Designing a minibinder for the anaerobic ribonucleoside-triphosphate reductase-activating protein

This site poses a problem of mixed chemistry. It is built mostly from loops, where aromatic rings lie among acidic and basic side chains, so a binder must cover greasy surface while accommodating nearby charges and backbone groups.

Target sequence: MSKTHRPKRRPLNPAPGEWKAEDWSRGKIADYKPFNFVDGEGVRCSIYVSGCLFACPGCYNKAIQNFNYGVPYTDELEEQILMDLGESYCQGLTLLGGEPMLNTPILLPLVQKMRQRYGDTKDVWMWSGYTFEELLQETPDKLELLKLSDVLVDGRYEQDKRDLTLRFRGSSNQRIIDIQQSLKENKVVLWNDGRNE

Starting binder, a helical design of 82 residues: MSEEYEYDYAKRIAKDPEALKELLEQIKKQLEEFPPEEAEEAIELIEKIENSTDLEEKVELLAQLLFDFQELQIKHRRRRRR

Computed backbone of the complex, before any changes:
Amino acid sequence: MSKTHRPKRRPLNPAPGEWKAEDWSRGKIADYKPFNFVDGEGVRCSIYVSGCLFACPGCYNKAIQNFNYGVPYTDELEEQILMDLGESYCQGLTLLGGEPMLNTPILLPLVQKMRQRYGDTKDVWMWSGYTFEELLQETPDKLELLKLSDVLVDGRYEQDKRDLTLRFRGSSNQRIIDIQQSLKENKVVLWNDGRNE
Amino acid sequence: MSEEYEYDYAKRIAKDPEALKELLEQIKKQLEEFPPEEAEEAIELIEKIENSTDLEEKVELLAQLLFDFQELQIKHRRRRRR
Repeated sequence: MSKTHRPKRRPLNPAPGEWKAEDWSRGKIADYKPFNFVDGEGVRCSIYVSGCLFACPGCYNKAIQNFNYGVPYTDELEEQILMDLGESYCQGLTLLGGEPMLNTPILLPLVQKMRQRYGDTKDVWMWSGYTFEELLQETPDKLELLKLSDVLVDGRYEQDKRDLTLRFRGSSNQRIIDIQQSLKENKVVLWNDGRNE
Repeated sequence: MSEEYEYDYAKRIAKDPEALKELLEQIKKQLEEFPPEEAEEAIELIEKIENSTDLEEKVELLAQLLFDFQELQIKHRRRRRR
């Protein structure tokens, strides 16, 4: 039984489909920032969902690991987010907090509605402890959320690989992935921010 | 380093006068949350952008503003509770 996993200087590693968002999500968010500049490219509407099972050593915000932390995600908040995404300067929606892939019951409908309202004019960035490869073997809800998103910062935070100079990442094992191009090419394609490396 | 993150976005916004205007107004509002001495340099950049008629100059100034503003937000995040 894996429910008593403990840190061993690295995050927990779930089997494919072991963690089902419908079993864990409590529909809680830790925070919502309608004008955020530090969680992706451009100005973001950033939603920080509550709940994570990876138990990464040195986790940035231990309170946010609790699925009951924060406030309920309501229809009123959802409409506020959708309206905020319509601002002409807003580049897109950022999904973070605990683990977005364990809160697909609220995040998948939100992203679907965003795509219905704005098409591809707004992007979606997501931080996930899952890797891109792991997500391809995950439950349909997680795969659908991935398919609707544009940039994935993937991988568990690994304290022994911490590097404060990294863009958007906490540890060097993490990657910034162009989701749509990676799906198209059937291999990981790193995100290029308009500059040559 | 960090200024490279915002160049592509700055190009898109600078080409859209209404988006640029609205972004600068929002940054001005956010700067009210900071001590005036920390916000002074960013406010000066905003004024330069508003007075510029050269697209390439606007792009460079906006990229610099976004970098400075991001650094300011990061600095305040570290001073506040984590």

All structures and binding outcomes here are computed, not measured. Each variant carries replacements in the binder and is compared with its parent, the best design up to that point.

1. D to M at position 8 removes an acid near the target's E41, and Q to F at position 26 replaces a side chain resting on the target's F35 and Y89. Is this likely to improve, impair or maintain binding? Result: it likely impairs it. No reliable bound arrangement emerges, and neither replacement can be singled out.

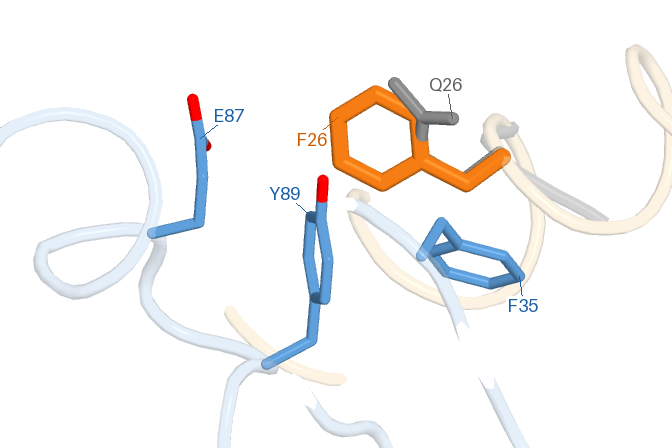
Q to F at position 26, overlaid on the parent's pose near F35, E87 and Y89, with the old side chain gray, the new one orange and target residues blue. Each close-up shows one of several predicted models, with close polar atoms joined by dashes; the text counts only contacts that most of the models share.

2. Y to K at position 9 comes with Q to A at position 26. Y9 lies against the target's F37, G42 and V43 and hydrogen-bonds to its Y89 backbone; Q26 meets its F35 and Y89. What is the predicted consequence? Result: decline. The model cannot place the binder confidently, perhaps because lysine reproduces neither tyrosine's flat ring nor its hydroxyl, though both positions change.

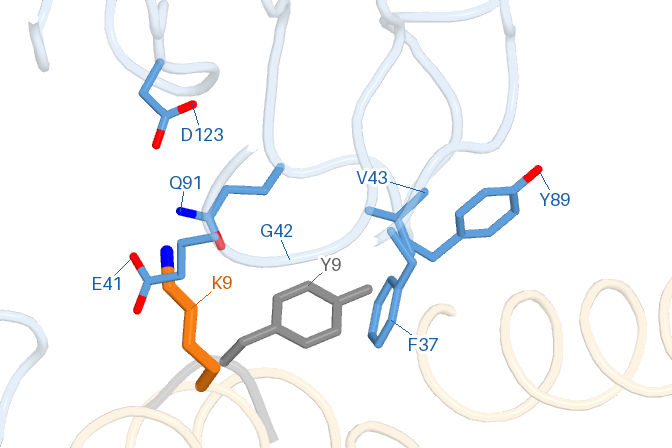
Y to K at position 9, overlaid on the parent's pose near target F37, G42, V43 and Y89.

3. E to Y at position 22 replaces an acid that sits near the target's E87, hydrogen-bonds to its S88 and touches its Y89. Is the variant predicted to bind worse? Result: yes, worse. Its placement is uncertain. Losing the hydrogen bond or adding bulk may outweigh any relief of repulsion.

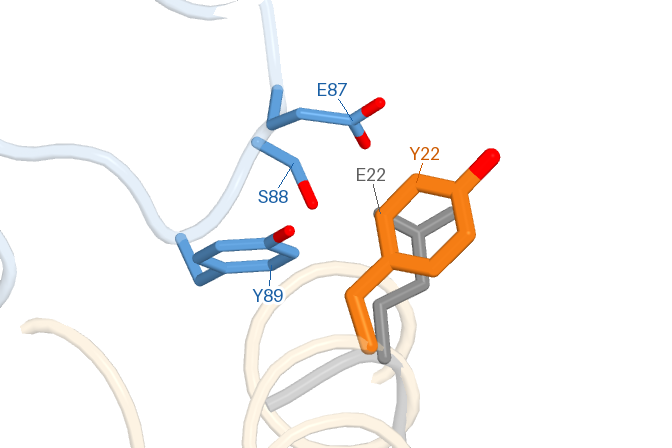
E to Y at position 22, overlaid on the parent's pose near target E87, S88 and Y89.

4. A to V at position 19 comes with Q to R at position 73. A19 touches the target's S88, while Q73 grazes its F35, F37 and V38. Would this hurt the predicted grip? Result: no, it would improve it. The binder shifts: V19 reaches the target's Y89 as well as S88, and R73 hydrogen-bonds to the target's F35 backbone, while Q70 loses its bond to the target's F37 backbone. Either added packing or arginine's reach could be responsible. Both replacements carry forward.

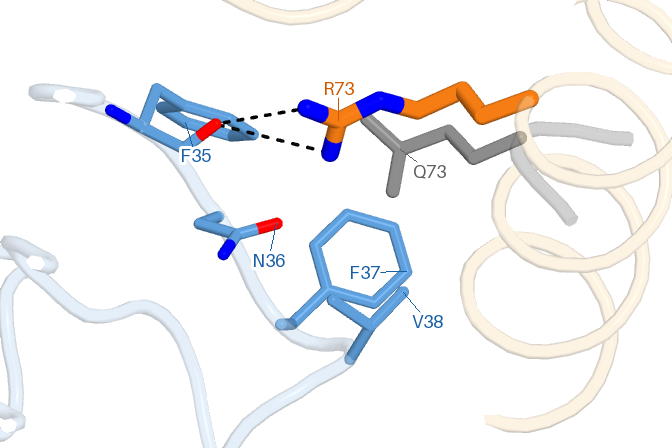
Q to R at position 73, with target F35, N36, F37 and V38.

5. E to Q at position 6 alters a residue brushing the target's F37, and L to V at position 23 shortens one nestled against its F35 and Y89. Does this give a stronger predicted partner? Result: no, a far weaker one. No dependable complex emerges. Valine may fall short of the rings, but the lost charge could also matter.

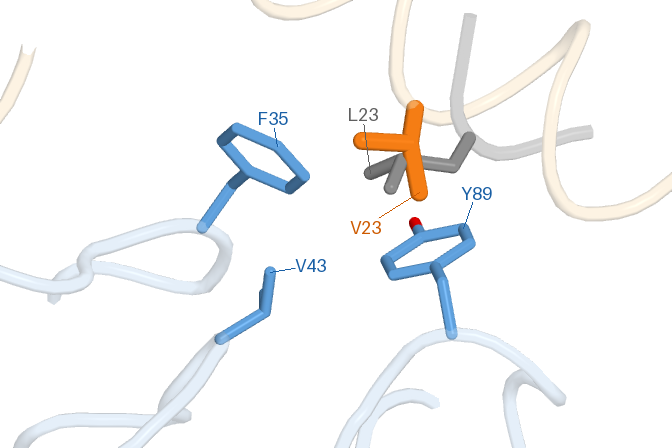
L to V at position 23, with target F35, V43 and Y89.

6. F to I at position 67 changes a helix 4 residue without lasting target contact. What is the likely effect on binding? Result: it is likely much impaired. The binder has no convincing placement. Contacts do not explain this; the ring may support the binder's own fold.

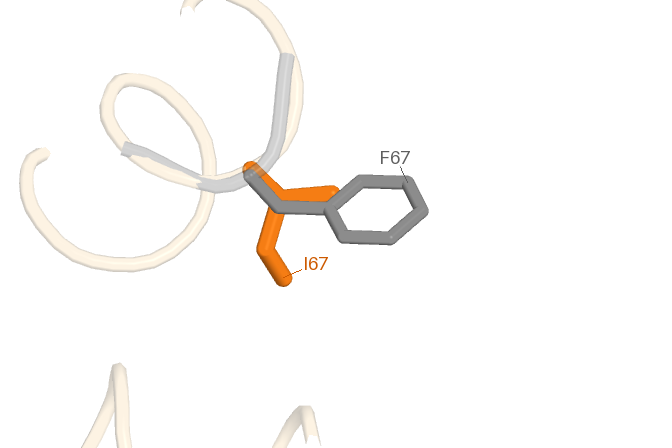
F to I at position 67, with no target residue close enough to draw.

7. Y to E at position 7 changes a helix 1 residue that also lacks steady target contact. Which word describes the predicted consequence? Result: decline, and a large one. The bound arrangement is uncertain. An acid may substitute poorly for a ring that helps position the helix.

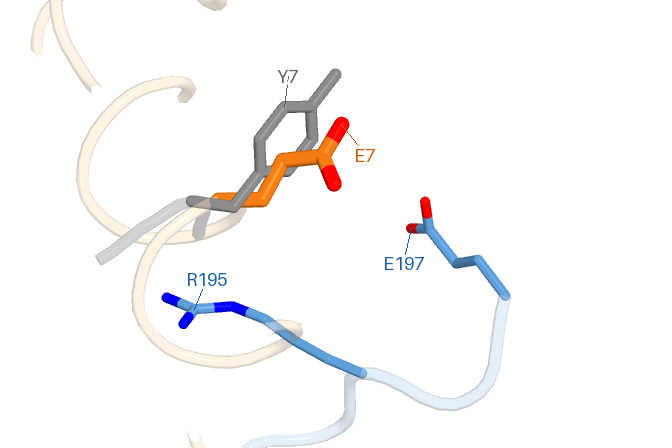
Y to E at position 7, overlaid on the parent's pose near target R195 and E197.

8. E to A at position 4 removes an acid that touches the target's R195 in the starting design but has no steady contact in the parent. Is binding expected to be worse? Result: yes, far worse. The model settles on no trustworthy complex. Longer-range attraction might matter, but direct contacts offer no explanation.

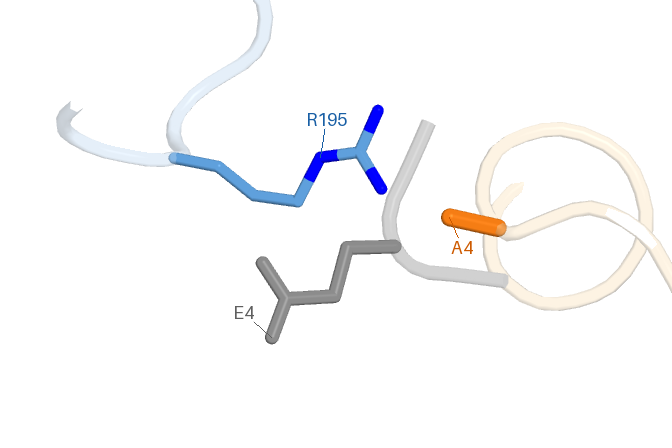
E to A at position 4, with target R195.

9. A to V at position 63 enlarges a helix 4 residue with no persistent target contact. Would the modelled grip suffer? Result: no, it would improve. V63 makes no steady contact either, so the benefit may come from packing within the binder. This variant becomes the parent.

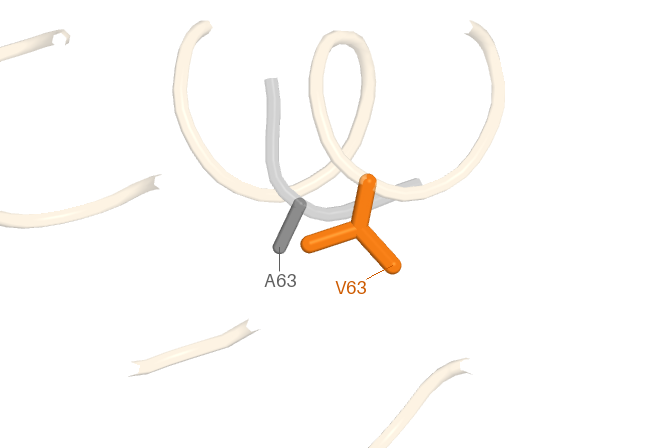
A to V at position 63, with no target residue close enough to draw.

10. D to P at position 8 replaces the helix 1 acid beside the target's E41. Is this a stronger predicted partner? Result: yes, a far stronger one. P8 only grazes the target's E41 and D193. Relief of repulsion is plausible, but methionine also removed this charge in variant 1, which declined with a second replacement present. Proline's backbone constraint may therefore contribute too. P8 is kept.

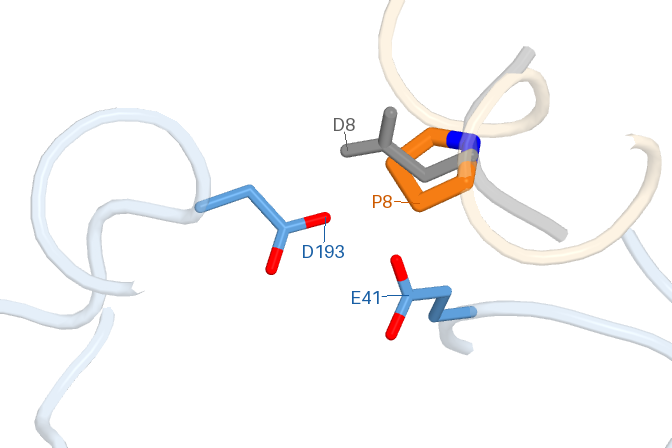
D to P at position 8, with target E41 and D193.

11. Y to D at position 5 comes with Q to D at position 70. Y5 rests on the target's R167 and F168, and Q70 on its F37 and V38. Should binding improve, worsen or hold? Result: it likely worsens. The binder shifts, D5 loses steady contact, and D70 keeps only V38. The binder's Y9 and F67 gain contact with the target's F37 as F69 loses it. Short acids probably cover these surfaces poorly, though their effects are not separated.

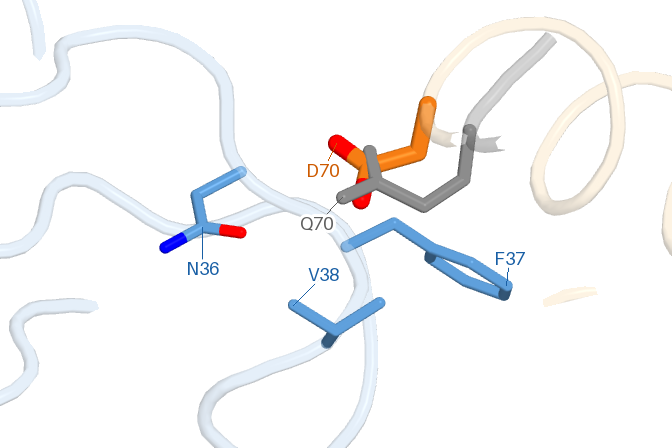
Q to D at position 70, with target N36, F37 and V38.

12. Q to A at position 26, now alone, trims the side chain touching the target's F35 and Y89. What is the predicted consequence? Result: none, approximately. A26 retains only Y89. The binder's F69 and Q70 leave the target's F37, while E6 gains that contact and a salt bridge to the target's R167, possibly compensating. The parent stays. This tolerance points toward position 9 as the trouble in variant 2.

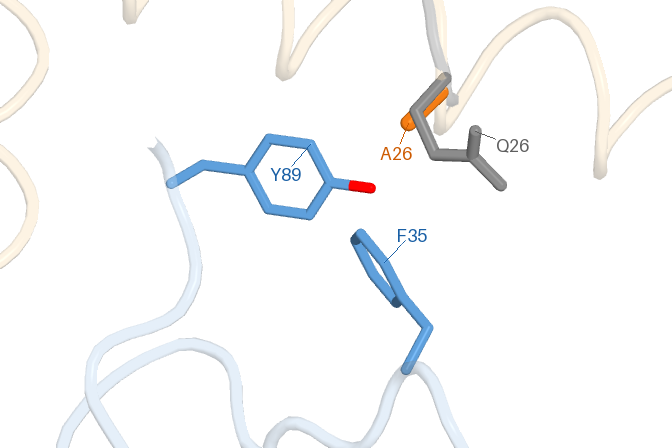
Q to A at position 26, with target F35 and Y89.

13. Y to K at position 9 comes with F to Y at position 34. Y9 now touches the target's G42, V43 and Q91 and still bonds to its Y89 backbone; F34, in a binder loop, has no steady contact. Is the variant predicted to bind worse? Result: yes, far worse. No credible placement emerges. Two declines sharing K9 suggest that the tyrosine matters, although neither isolates it.

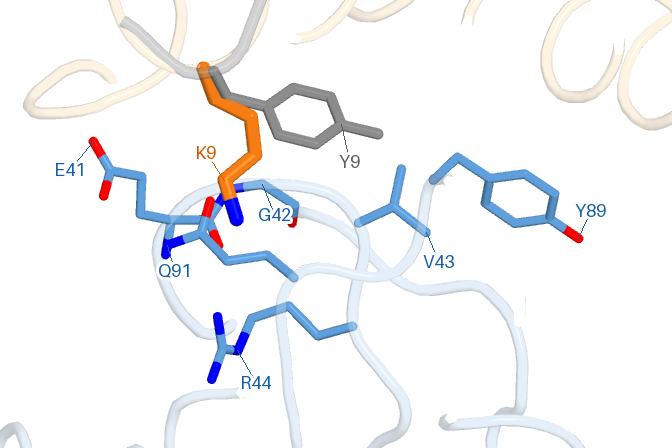
Y to K at position 9, overlaid on the parent's pose near target G42, V43, Y89 and Q91.

14. I to M at position 27 changes a helix 2 residue lying against the target's F35. Would this hurt the computed grip? Result: yes, it would weaken it. M27 still touches F35, so the contacts leave the decline unexplained. Branched isoleucine may fit more snugly than flexible methionine.

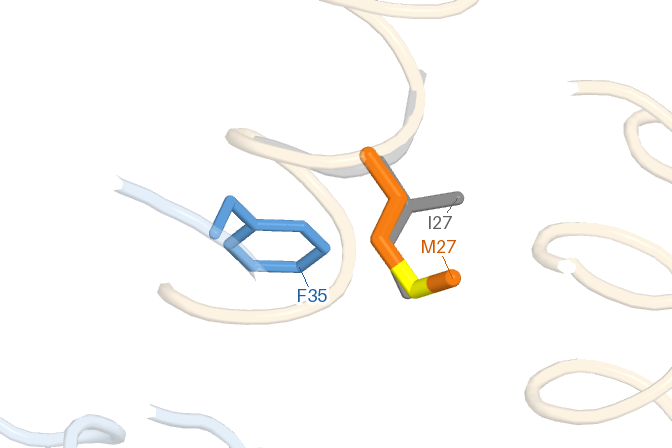
I to M at position 27, with target F35.

15. I to M at position 27 is joined by Q to D at position 70. I27 meets the target's F35, and Q70 its F37 and V38. Is the predicted partner stronger? Result: no, weaker. All these contacts persist. Since M27 declines alone, aspartate evidently fails to rescue it, but its own cost is unclear.

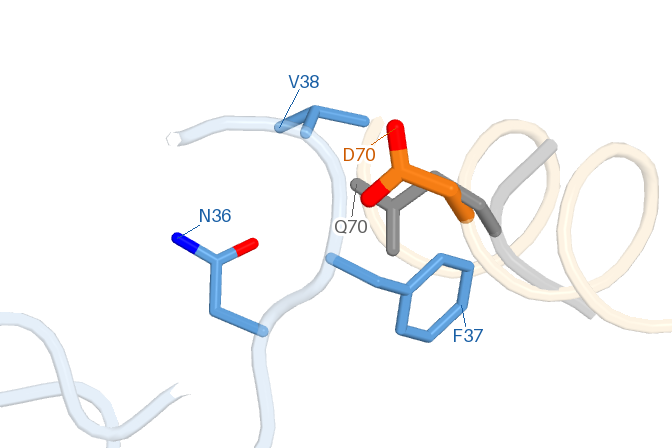
Q to D at position 70, with target N36, F37 and V38.

16. Q to R at position 30 alters a residue touching the target's F35, and L to D at position 55 alters one without steady contact. Will binding likely improve, decline or hold? Result: it likely declines. R30 keeps F35 and D55 gains nothing, while the binder's F69 and Q70 leave the target's F37. Variant 12 tolerates that loss, so the cause may instead be either new charge, perhaps D55 unsettling the fold.

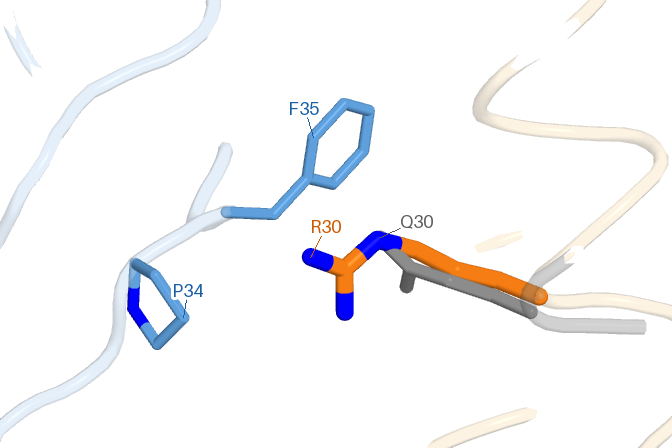
Q to R at position 30, with target P34 and F35.

17. E to R at position 6 comes with F to A at position 67. E6 now hydrogen-bonds to the target's G42 backbone; F67 has no steady contact. What word sums up the predicted effect? Result: decline, a steep one. Neither new residue holds contact, and the binder shifts. R12 gains a salt bridge to the target's E41, but Y9 loses its bond to the target's Y89 backbone and Q70 leaves the target's F37. Charge reversal and loss of the ring are both plausible causes.

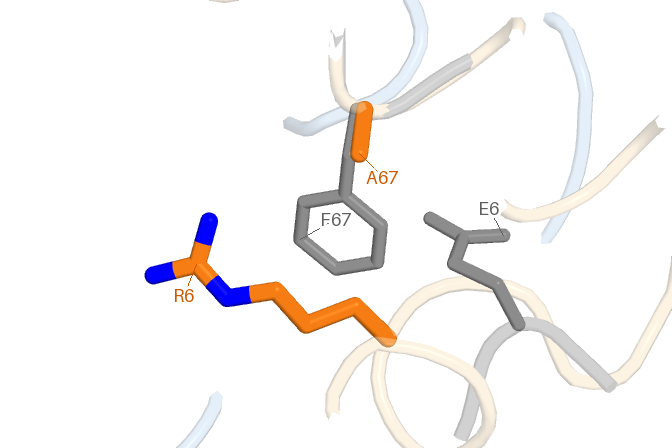
E to R at position 6 and F to A at position 67, with the parent overlaid on the new pose and no target residue close enough to draw.

The best design overall is variant 10, carrying P8, V19, V63 and R73. It is predicted to bind far better than the start, with a confidently modelled interface.

Final sequence: MSEEYEYPYAKRIAKDPEVLKELLEQIKKQLEEFPPEEAEEAIELIEKIENSTDLEEKVELLVQLLFDFQELRIKHRRRRRR

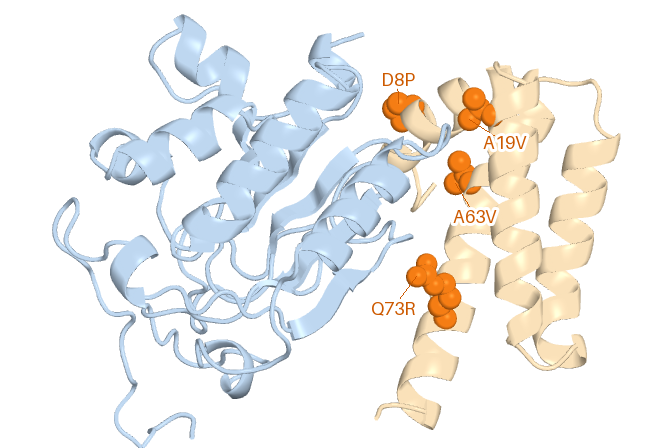
The final complex, with the target pale blue, the binder pale orange and side chains that differ from the start as orange spheres.

The predictions favor a binder that covers the target's aromatic rings. Aliphatic V19, L23 and I27 serve the target's Y89 and F35, alongside Q30 and a Q26 that tolerates alanine. The binder's L66, F69 and Q70 cover the target's F37, and Y5 lies on its R167 and F168. Hydrogen bonds complete the interface: binder E6, Y9 and R73 reach the target's backbone at G42, Y89 and F35, respectively, while R12 meets its Q91 and E22 its S88.

Near the target's E41, the predictions favor proline over aspartate at binder position 8. They also favor V63 and retaining E4, Y7 and F67, despite their lack of steady contact. They disfavor tyrosine at 22 and methionine at 27. On evidence from paired replacements only, they also argue against lysine at 9, valine at 23, aspartate at 5 or 70, and losing the acid at 6.